# Side-chain replacements in a minibinder against a Dibbivirus KOW domain-containing protein

A proline in a loop is the landmark of this site on the KOW domain-containing protein from Dibbivirus. The site also takes in neighbouring strands, the N-terminus and a glutamate on another loop. The binder is a helical miniprotein of 94 residues.

Target sequence: MSTVLIKAQNGVTVAVTVGQKIRYMKPGMFNGKFGQIVDITPDGMAVIKFEGVNHNQTLNPENMVAA

Starting binder: SVENSIAMRHMKPAQRPAFRQAIRMIRRAARKSRGANRRLIRRVVRILLRARNMRRALRRAIRLLERRGDPGLDPVISVLEALTEVVERSEAND

The two are predicted to dock like this:
């Protein structure tokens, strides 16, 4: 059971794992979108299922906020 | 390097992604800090990289930063507390 660190909305760092919700916060196609962590890769990337997006996206947790 | 650290060798694979992130975040905080705070944050990095018992090392690191009493260290303490939770969850699930 792998875990990654992201920021909560209050700026505090929190540990999250598969099943937890995030909001992506990087300019681009997914900016501001909500998704769920479905996997964590060995190198520390998070695989996200976004609402309304057909394919999972592998993205850097540093660009995510806990939802 | 983090990958060749004593800590990484003693660490459960499931903890490694969060540990890598924590070291990166703490190093970034050191680069944004000056003087005694910068030196103390760099000392925390060394404590973590050399740890054979991560829970004990995290407790020591948090206490060192708390004794300093500078609010500017709160982001580093936050990272260490999150990493402590990762370690404690892994031990509870064994």
């Amino acid at each position: 059971m792998s875990t990654v660190l992201i920021k909560a909305q209050n700026g505090v760092t929190v540990a999250v794992t598969v099943g937890q919700k995030i909001r992506y916060m990087k300019p681009g196609m997914f900016n501001g979108k909500f998704g769920q962590i479905v996997d964590i890769t060995p190198d520390g990337m998070a695989v996200i299922k976004f609402e309304g997006v057909n394919h999972n996206q592998t993205l850097n947790p540093e660009n995510m906020v806990a939802a | 390097s983090v990958e060749n650290s004593i800590a990484m060798r003693h660490m459960k694979p499931a903890q490694r992604p969060a540990f890598r992130q924590a070291i990166r975040m703490i190093r970034r905080a050191a680069r944004k800090s000056r003087g005694a705070n910068r030196r103390l944050i760099r000392r925390v990095v060394r404590i973590l990289l050399r740890a054979r018992n991560m829970r004990r090392a995290l407790r020591r690191a948090i206490r060192l930063l708390e004794r300093r009493g500078d609010p500017g260290l709160d982001p580093v303490i936050s990272v260490l507390e999150a990493l402590t939770e990762v370690v404690e969850r892994s031990e509870a699930n064994d």

All structures and outcomes here come from computational prediction and assessment of the interface, not from measurement.

At the start, binder helix 2 sets Pro17 against target Gly44 and Ala18 against target Thr3 and Leu5. Its Arg20 and Gln21 hydrogen-bond to the target backbone at Pro42 and Leu5, respectively, while its Arg24 and Arg28 form salt bridges with target Glu62. Helix 5 meets the target mainly around Thr13. Each round makes replacements in the template, the best binder so far, and is compared with it. Residues belong to the binder unless marked as the target's.

Round 1. A82V makes predicted binding much weaker. Ala82 in helix 5 rests against target Thr13 and Val14, whereas the variant cannot be placed reliably on the target. The branched side chain may be too bulky for this template's fit, and it is not kept.

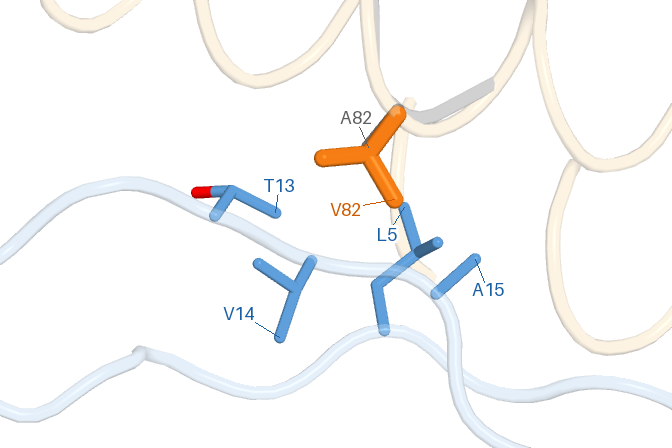
A82V overlaid on the template's pose, with the old side chain gray, the new one orange, and target Leu5, Thr13, Val14 and Ala15 blue. In every panel, a dashed line is a polar contact in that particular model; only those that persist from model to model count as bonds in the text.

Round 2. M25I with V86A leaves the modelled interaction about the same. Met25 lies against target Leu5 and Thr13, while isoleucine finds no lasting partner; Ala86 touches target Thr3 as valine did. New contacts from Glu85 to target Ala15 and from Arg89 to target Gln20 may offset the loss. The template is unchanged.

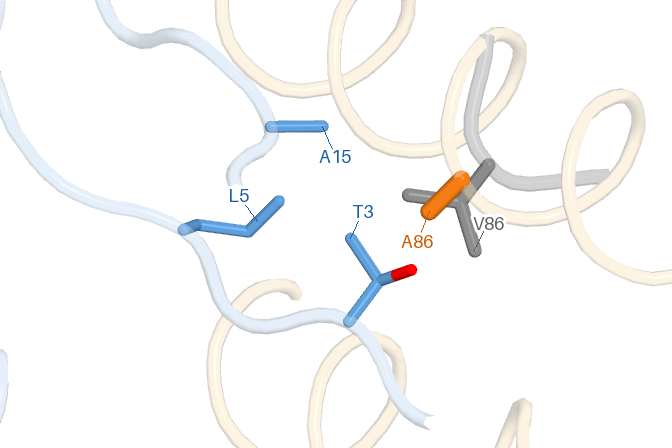
V86A beside target Thr3, Leu5 and Ala15.

Round 3. A18L comes out ahead in the prediction and is carried forward. Alanine's backbone hydrogen bond to target Thr3 is lost, but leucine lies along target Thr3, Val4 and Leu5, plausibly covering more of this largely nonpolar stretch. Pro17 shifts from target Gly44 to target Pro42, Arg20 settles against target Pro42 and Asp43, and helix 5 gives up some packing.

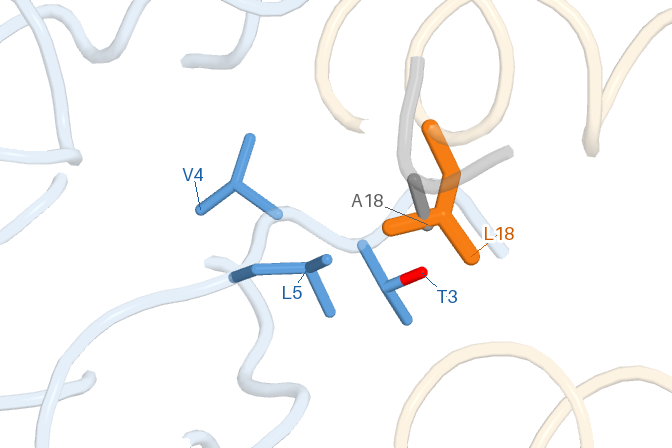
A18L with target Thr3, Val4 and Leu5.

Round 4. With L18H and R28T, the modelled interface deteriorates sharply. No dependable bound arrangement emerges, and the pair is dropped. Histidine puts a polar ring where leucine met target Val4 and Leu5, and threonine removes the charge that paired with target Glu62; either could contribute.

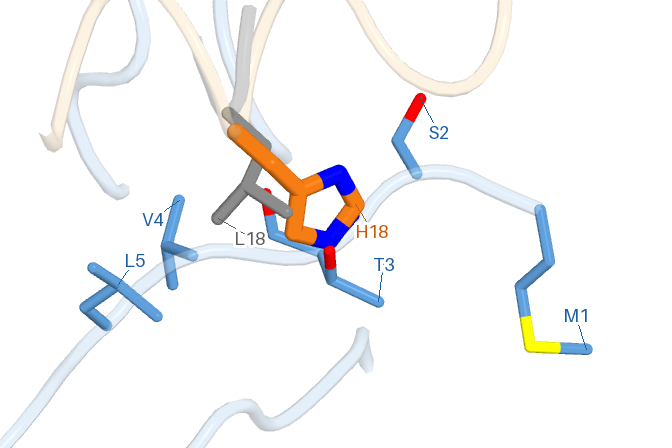
L18H superimposed on the template's pose near target Thr3, Val4 and Leu5.

Round 5. L18V gives stronger predicted binding and enters the template. Valine touches the same target residues as leucine, Thr3, Val4 and Leu5, so the contacts alone do not explain the gain. The shorter hydrophobic side chain may sit more comfortably against the strand.

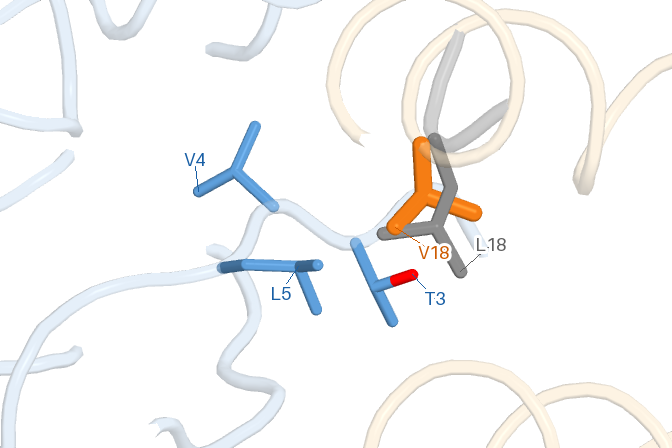
L18V alongside target Thr3, Val4 and Leu5.

Round 6. A82V, now on the Val18 template, comes out far behind in the prediction. Valine adds target Ala15 to alanine's contacts with target Thr13 and Val14, but Ser78 loses its hydrogen bonding to target Thr13, including the backbone. The extra bulk may displace helix 5 enough to cost these polar contacts. Alanine stays.

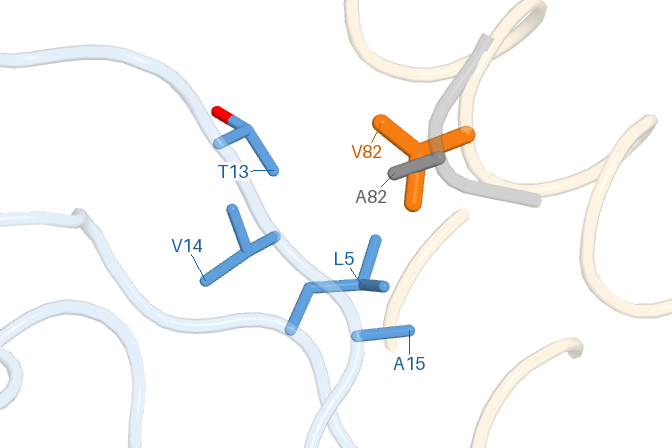
A82V among target Leu5, Thr13, Val14 and Ala15.

Round 7. When A14T accompanies A82V, the modelled interaction gets much weaker. Ala14 only grazes the target's N-terminus, whereas threonine rests on target Met1, and Val82 adds target Leu5 and Ala15 to its neighbours. Ser78 again loses its hydrogen bonding to target Thr13, and the added packing apparently does not compensate. Neither replacement is kept.

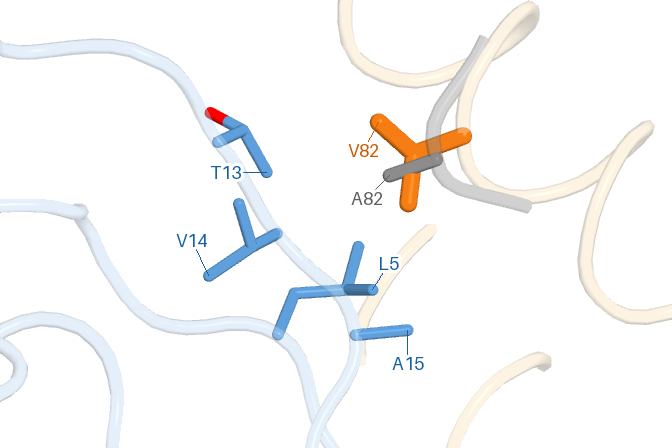
A82V facing target Leu5, Thr13, Val14 and Ala15.

Round 8. A14T with P17R makes predicted binding weaker, so the template stands. Thr14 has no stable contact here. Arg17 keeps proline's contact with target Pro42, reaches target Gly44 and hydrogen-bonds to target Ser2. However, Arg20 loses its bond to the target Pro42 backbone, and Val18 and Gln21 leave target Val4, suggesting that helix 2 is less well seated.

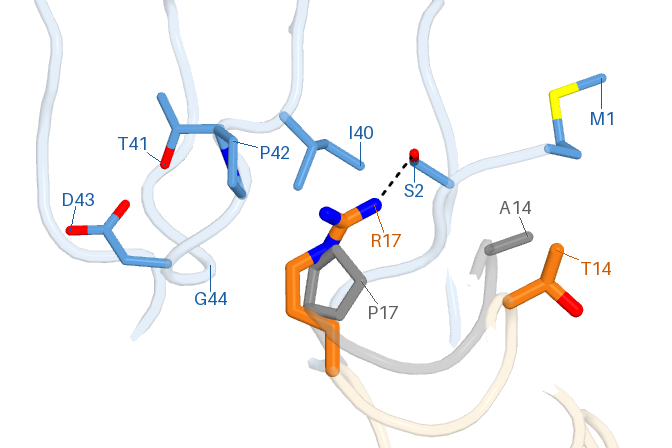
P17R and A14T with target Met1, Ser2, Pro42 and Gly44.

Round 9. With M8E and D74A, the modelled interface improves, and both are carried forward. Neither position, in helix 1 and helix 5 respectively, holds a target contact before or after, so contacts offer no explanation. An indirect effect on the binder's fold or charge distribution is possible, and the two replacements cannot be separated.

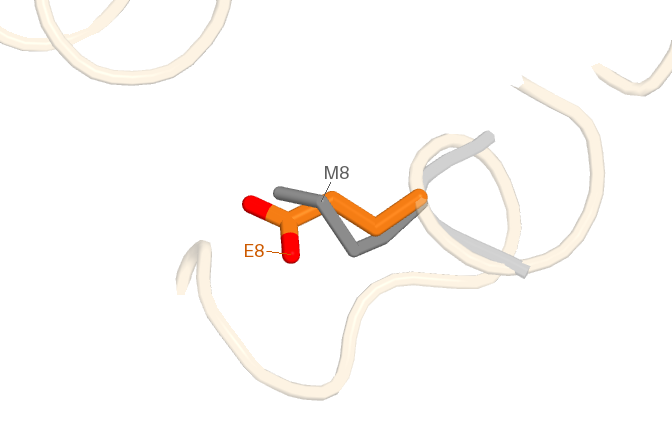
M8E, with no target residue near enough to be drawn.

Round 10. P17L comes out behind in the prediction and is dropped. Leucine adds target Gly44 to proline's contact with target Pro42. Meanwhile, Arg20 loses its hold on the target Pro42 backbone and on target Asp43, and Gln21 parts from target Pro61. As in round 8, a larger residue here seems to gain contact at its neighbours' expense.

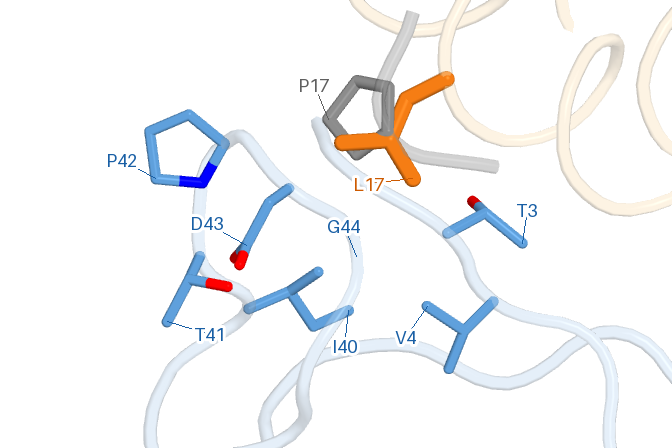
P17L beside target Thr3, Val4 and the stretch from Ile40 to Gly44.

Round 11. A14T and A82V, on the template carrying Glu8 and Ala74, make predicted binding stronger. Both are kept. Thr14 turns a glancing contact into packing against target Met1, and Val82 adds target Ala15 to alanine's contacts with target Leu5 and Thr13. Pro17 gains target Ile40 and Arg24 regains a salt bridge with target Glu62, although Ser78 loses a hydrogen bond to target Thr13. The same pair fares badly in round 7, whose template lacks only M8E and D74A. Those replacements may let the helices sit in a way that accommodates it.

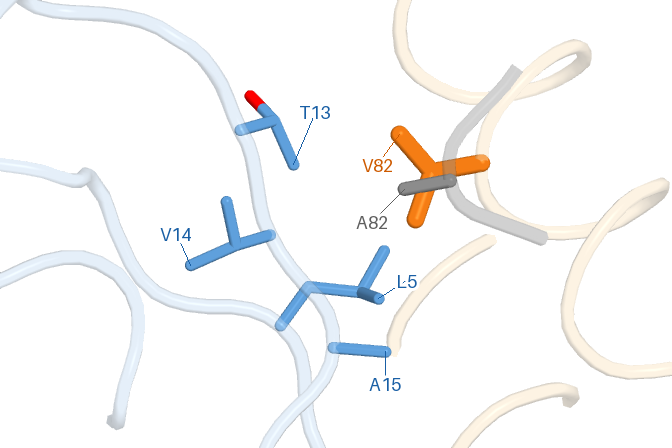
A82V next to target Leu5, Thr13, Val14 and Ala15.

Round 12. P17F with Q21M causes the modelled interface to deteriorate greatly. The variant has no reliable placement and is discarded. Phenylalanine may crowd target Ile40 and Pro42, where proline fits, and methionine lacks the amide with which glutamine can bond to the target Leu5 backbone. Their separate effects are unknown.

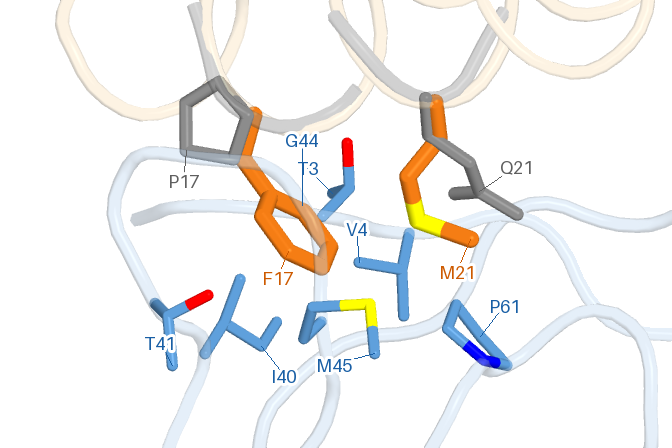
Q21M and P17F overlaid on the template's pose, with target Val4, Ile40, Gly44 and Pro61.

Round 13. R16M with R28A comes out about level in the prediction, leaving the template as it is. Position 16 only brushes target Pro42 with either side chain. Ala28 gives up the salt bridge to target Glu62, but Gln21 gains a hydrogen bond to that glutamate, and Val18 trades packing on target Thr3 for a backbone hydrogen bond. The Arg28 bridge thus appears dispensable in this setting.

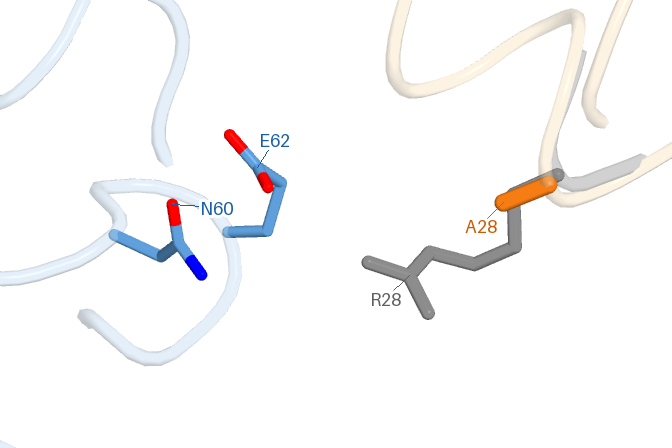
R28A near target Asn60 and Glu62.

Round 14. After P17E and V86T, predicted binding is far weaker. The binder's position becomes uncertain, and neither replacement is kept. Val86 only skims target Thr3 and Ala15, whereas Pro17 sits against target Ile40 and Pro42. A carboxylate on that nonpolar patch, close to target Asp43, is the likelier cause, though it is not tested alone.

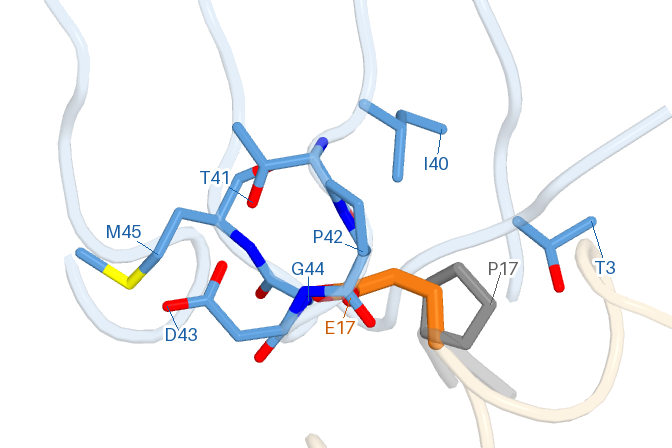
P17E superimposed on the template's pose beside target Ile40, Pro42 and Asp43.

Round 15. With P17V alone, the modelled interaction gets much weaker. Proline's fit against target Ile40 and Pro42 gives way to a complex with no well-defined arrangement, so proline stays. Valine is nonpolar and similar in size, which suggests that the ring's shape or its restraint on the backbone matters.

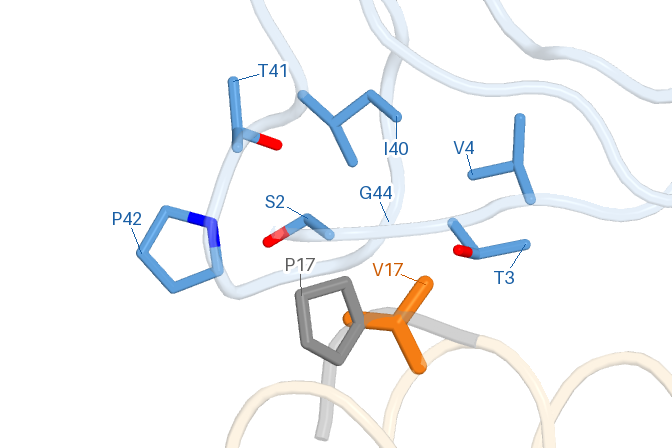
P17V placed on the template's pose near target Thr3, Ile40, Pro42 and Gly44.

Round 16. P17R with R28H falls far behind in the prediction and is discarded. Proline's packing and the arginine that paired with target Glu62 are both removed, and no trustworthy complex results. Since round 13 tolerates losing Arg28, position 17 is the more probable cause, although histidine could carry its own cost.

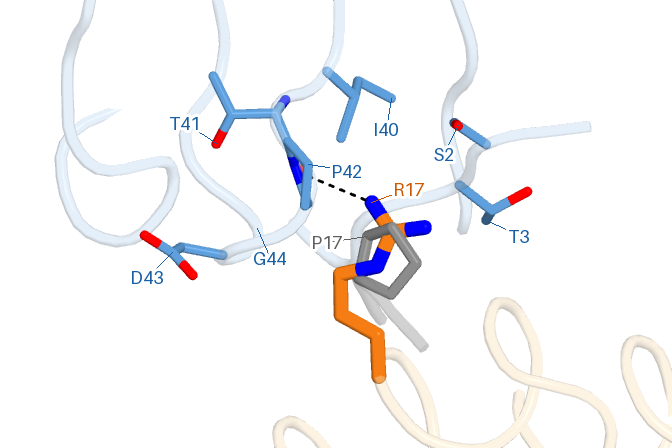
P17R overlaid on the template's pose with target Ser2, Ile40, Pro42 and Asp43.

Round 17. V18T with V82A makes predicted binding much weaker, and the template is retained. The variant has no settled position from which to read contacts. Threonine resembles valine in shape but brings a hydroxyl toward target Val4 and Leu5, while alanine offers less surface to target Leu5, Thr13 and Ala15. Either loss of nonpolar surface could be responsible.

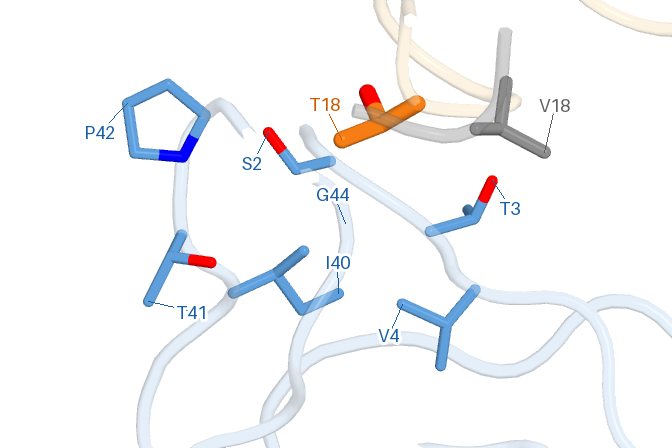
V18T superimposed on the template's pose near target Ser2, Thr3, Val4 and Ile40.

The best design is that of round 11, which carries M8E, A14T, A18V, D74A and A82V. Its predicted binding is far stronger than that of the starting binder, and its interface is modelled with confidence.

Final binder: SVENSIAERHMKPTQRPVFRQAIRMIRRAARKSRGANRRLIRRVVRILLRARNMRRALRRAIRLLERRGDPGLAPVISVLEVLTEVVERSEAND

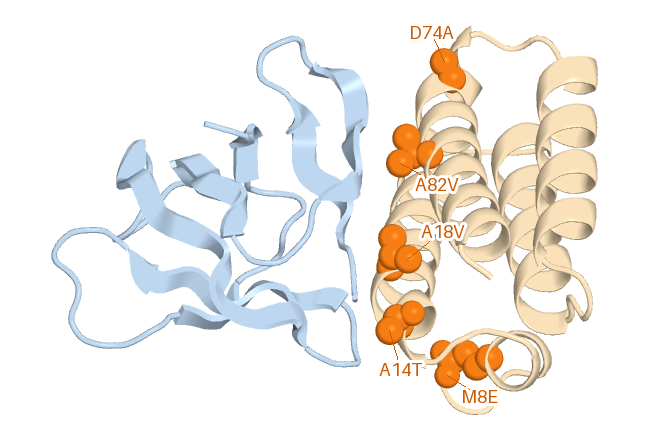
The final complex, with the target pale blue, the binder pale orange and the side chains that differ from the start as orange spheres.

The predictions favor a binder whose helix 2 spans the target's N-terminal strand and its Pro42 loop. Position 17 calls for proline against target Ile40 and Pro42. Position 18 suits a compact hydrophobic residue along target Thr3, Val4 and Leu5, with valine ahead of leucine and leucine ahead of alanine. Around these, Arg20, Gln21 and Arg24 hydrogen-bond to the target backbone, and Arg24 pairs with target Glu62, although none of them is tested alone. Met25, Arg28 and Val86 appear more tolerant of change.

Valine at 82, against target Leu5, Thr13 and Ala15, is favored together with Thr14 against target Met1, but only once Glu8 and Ala74 are present. The predictions argue against replacing Pro17, against enlarging position 82 without that background, and probably against polar side chains at 18. A new contact is best weighed against what the neighbouring residues lose.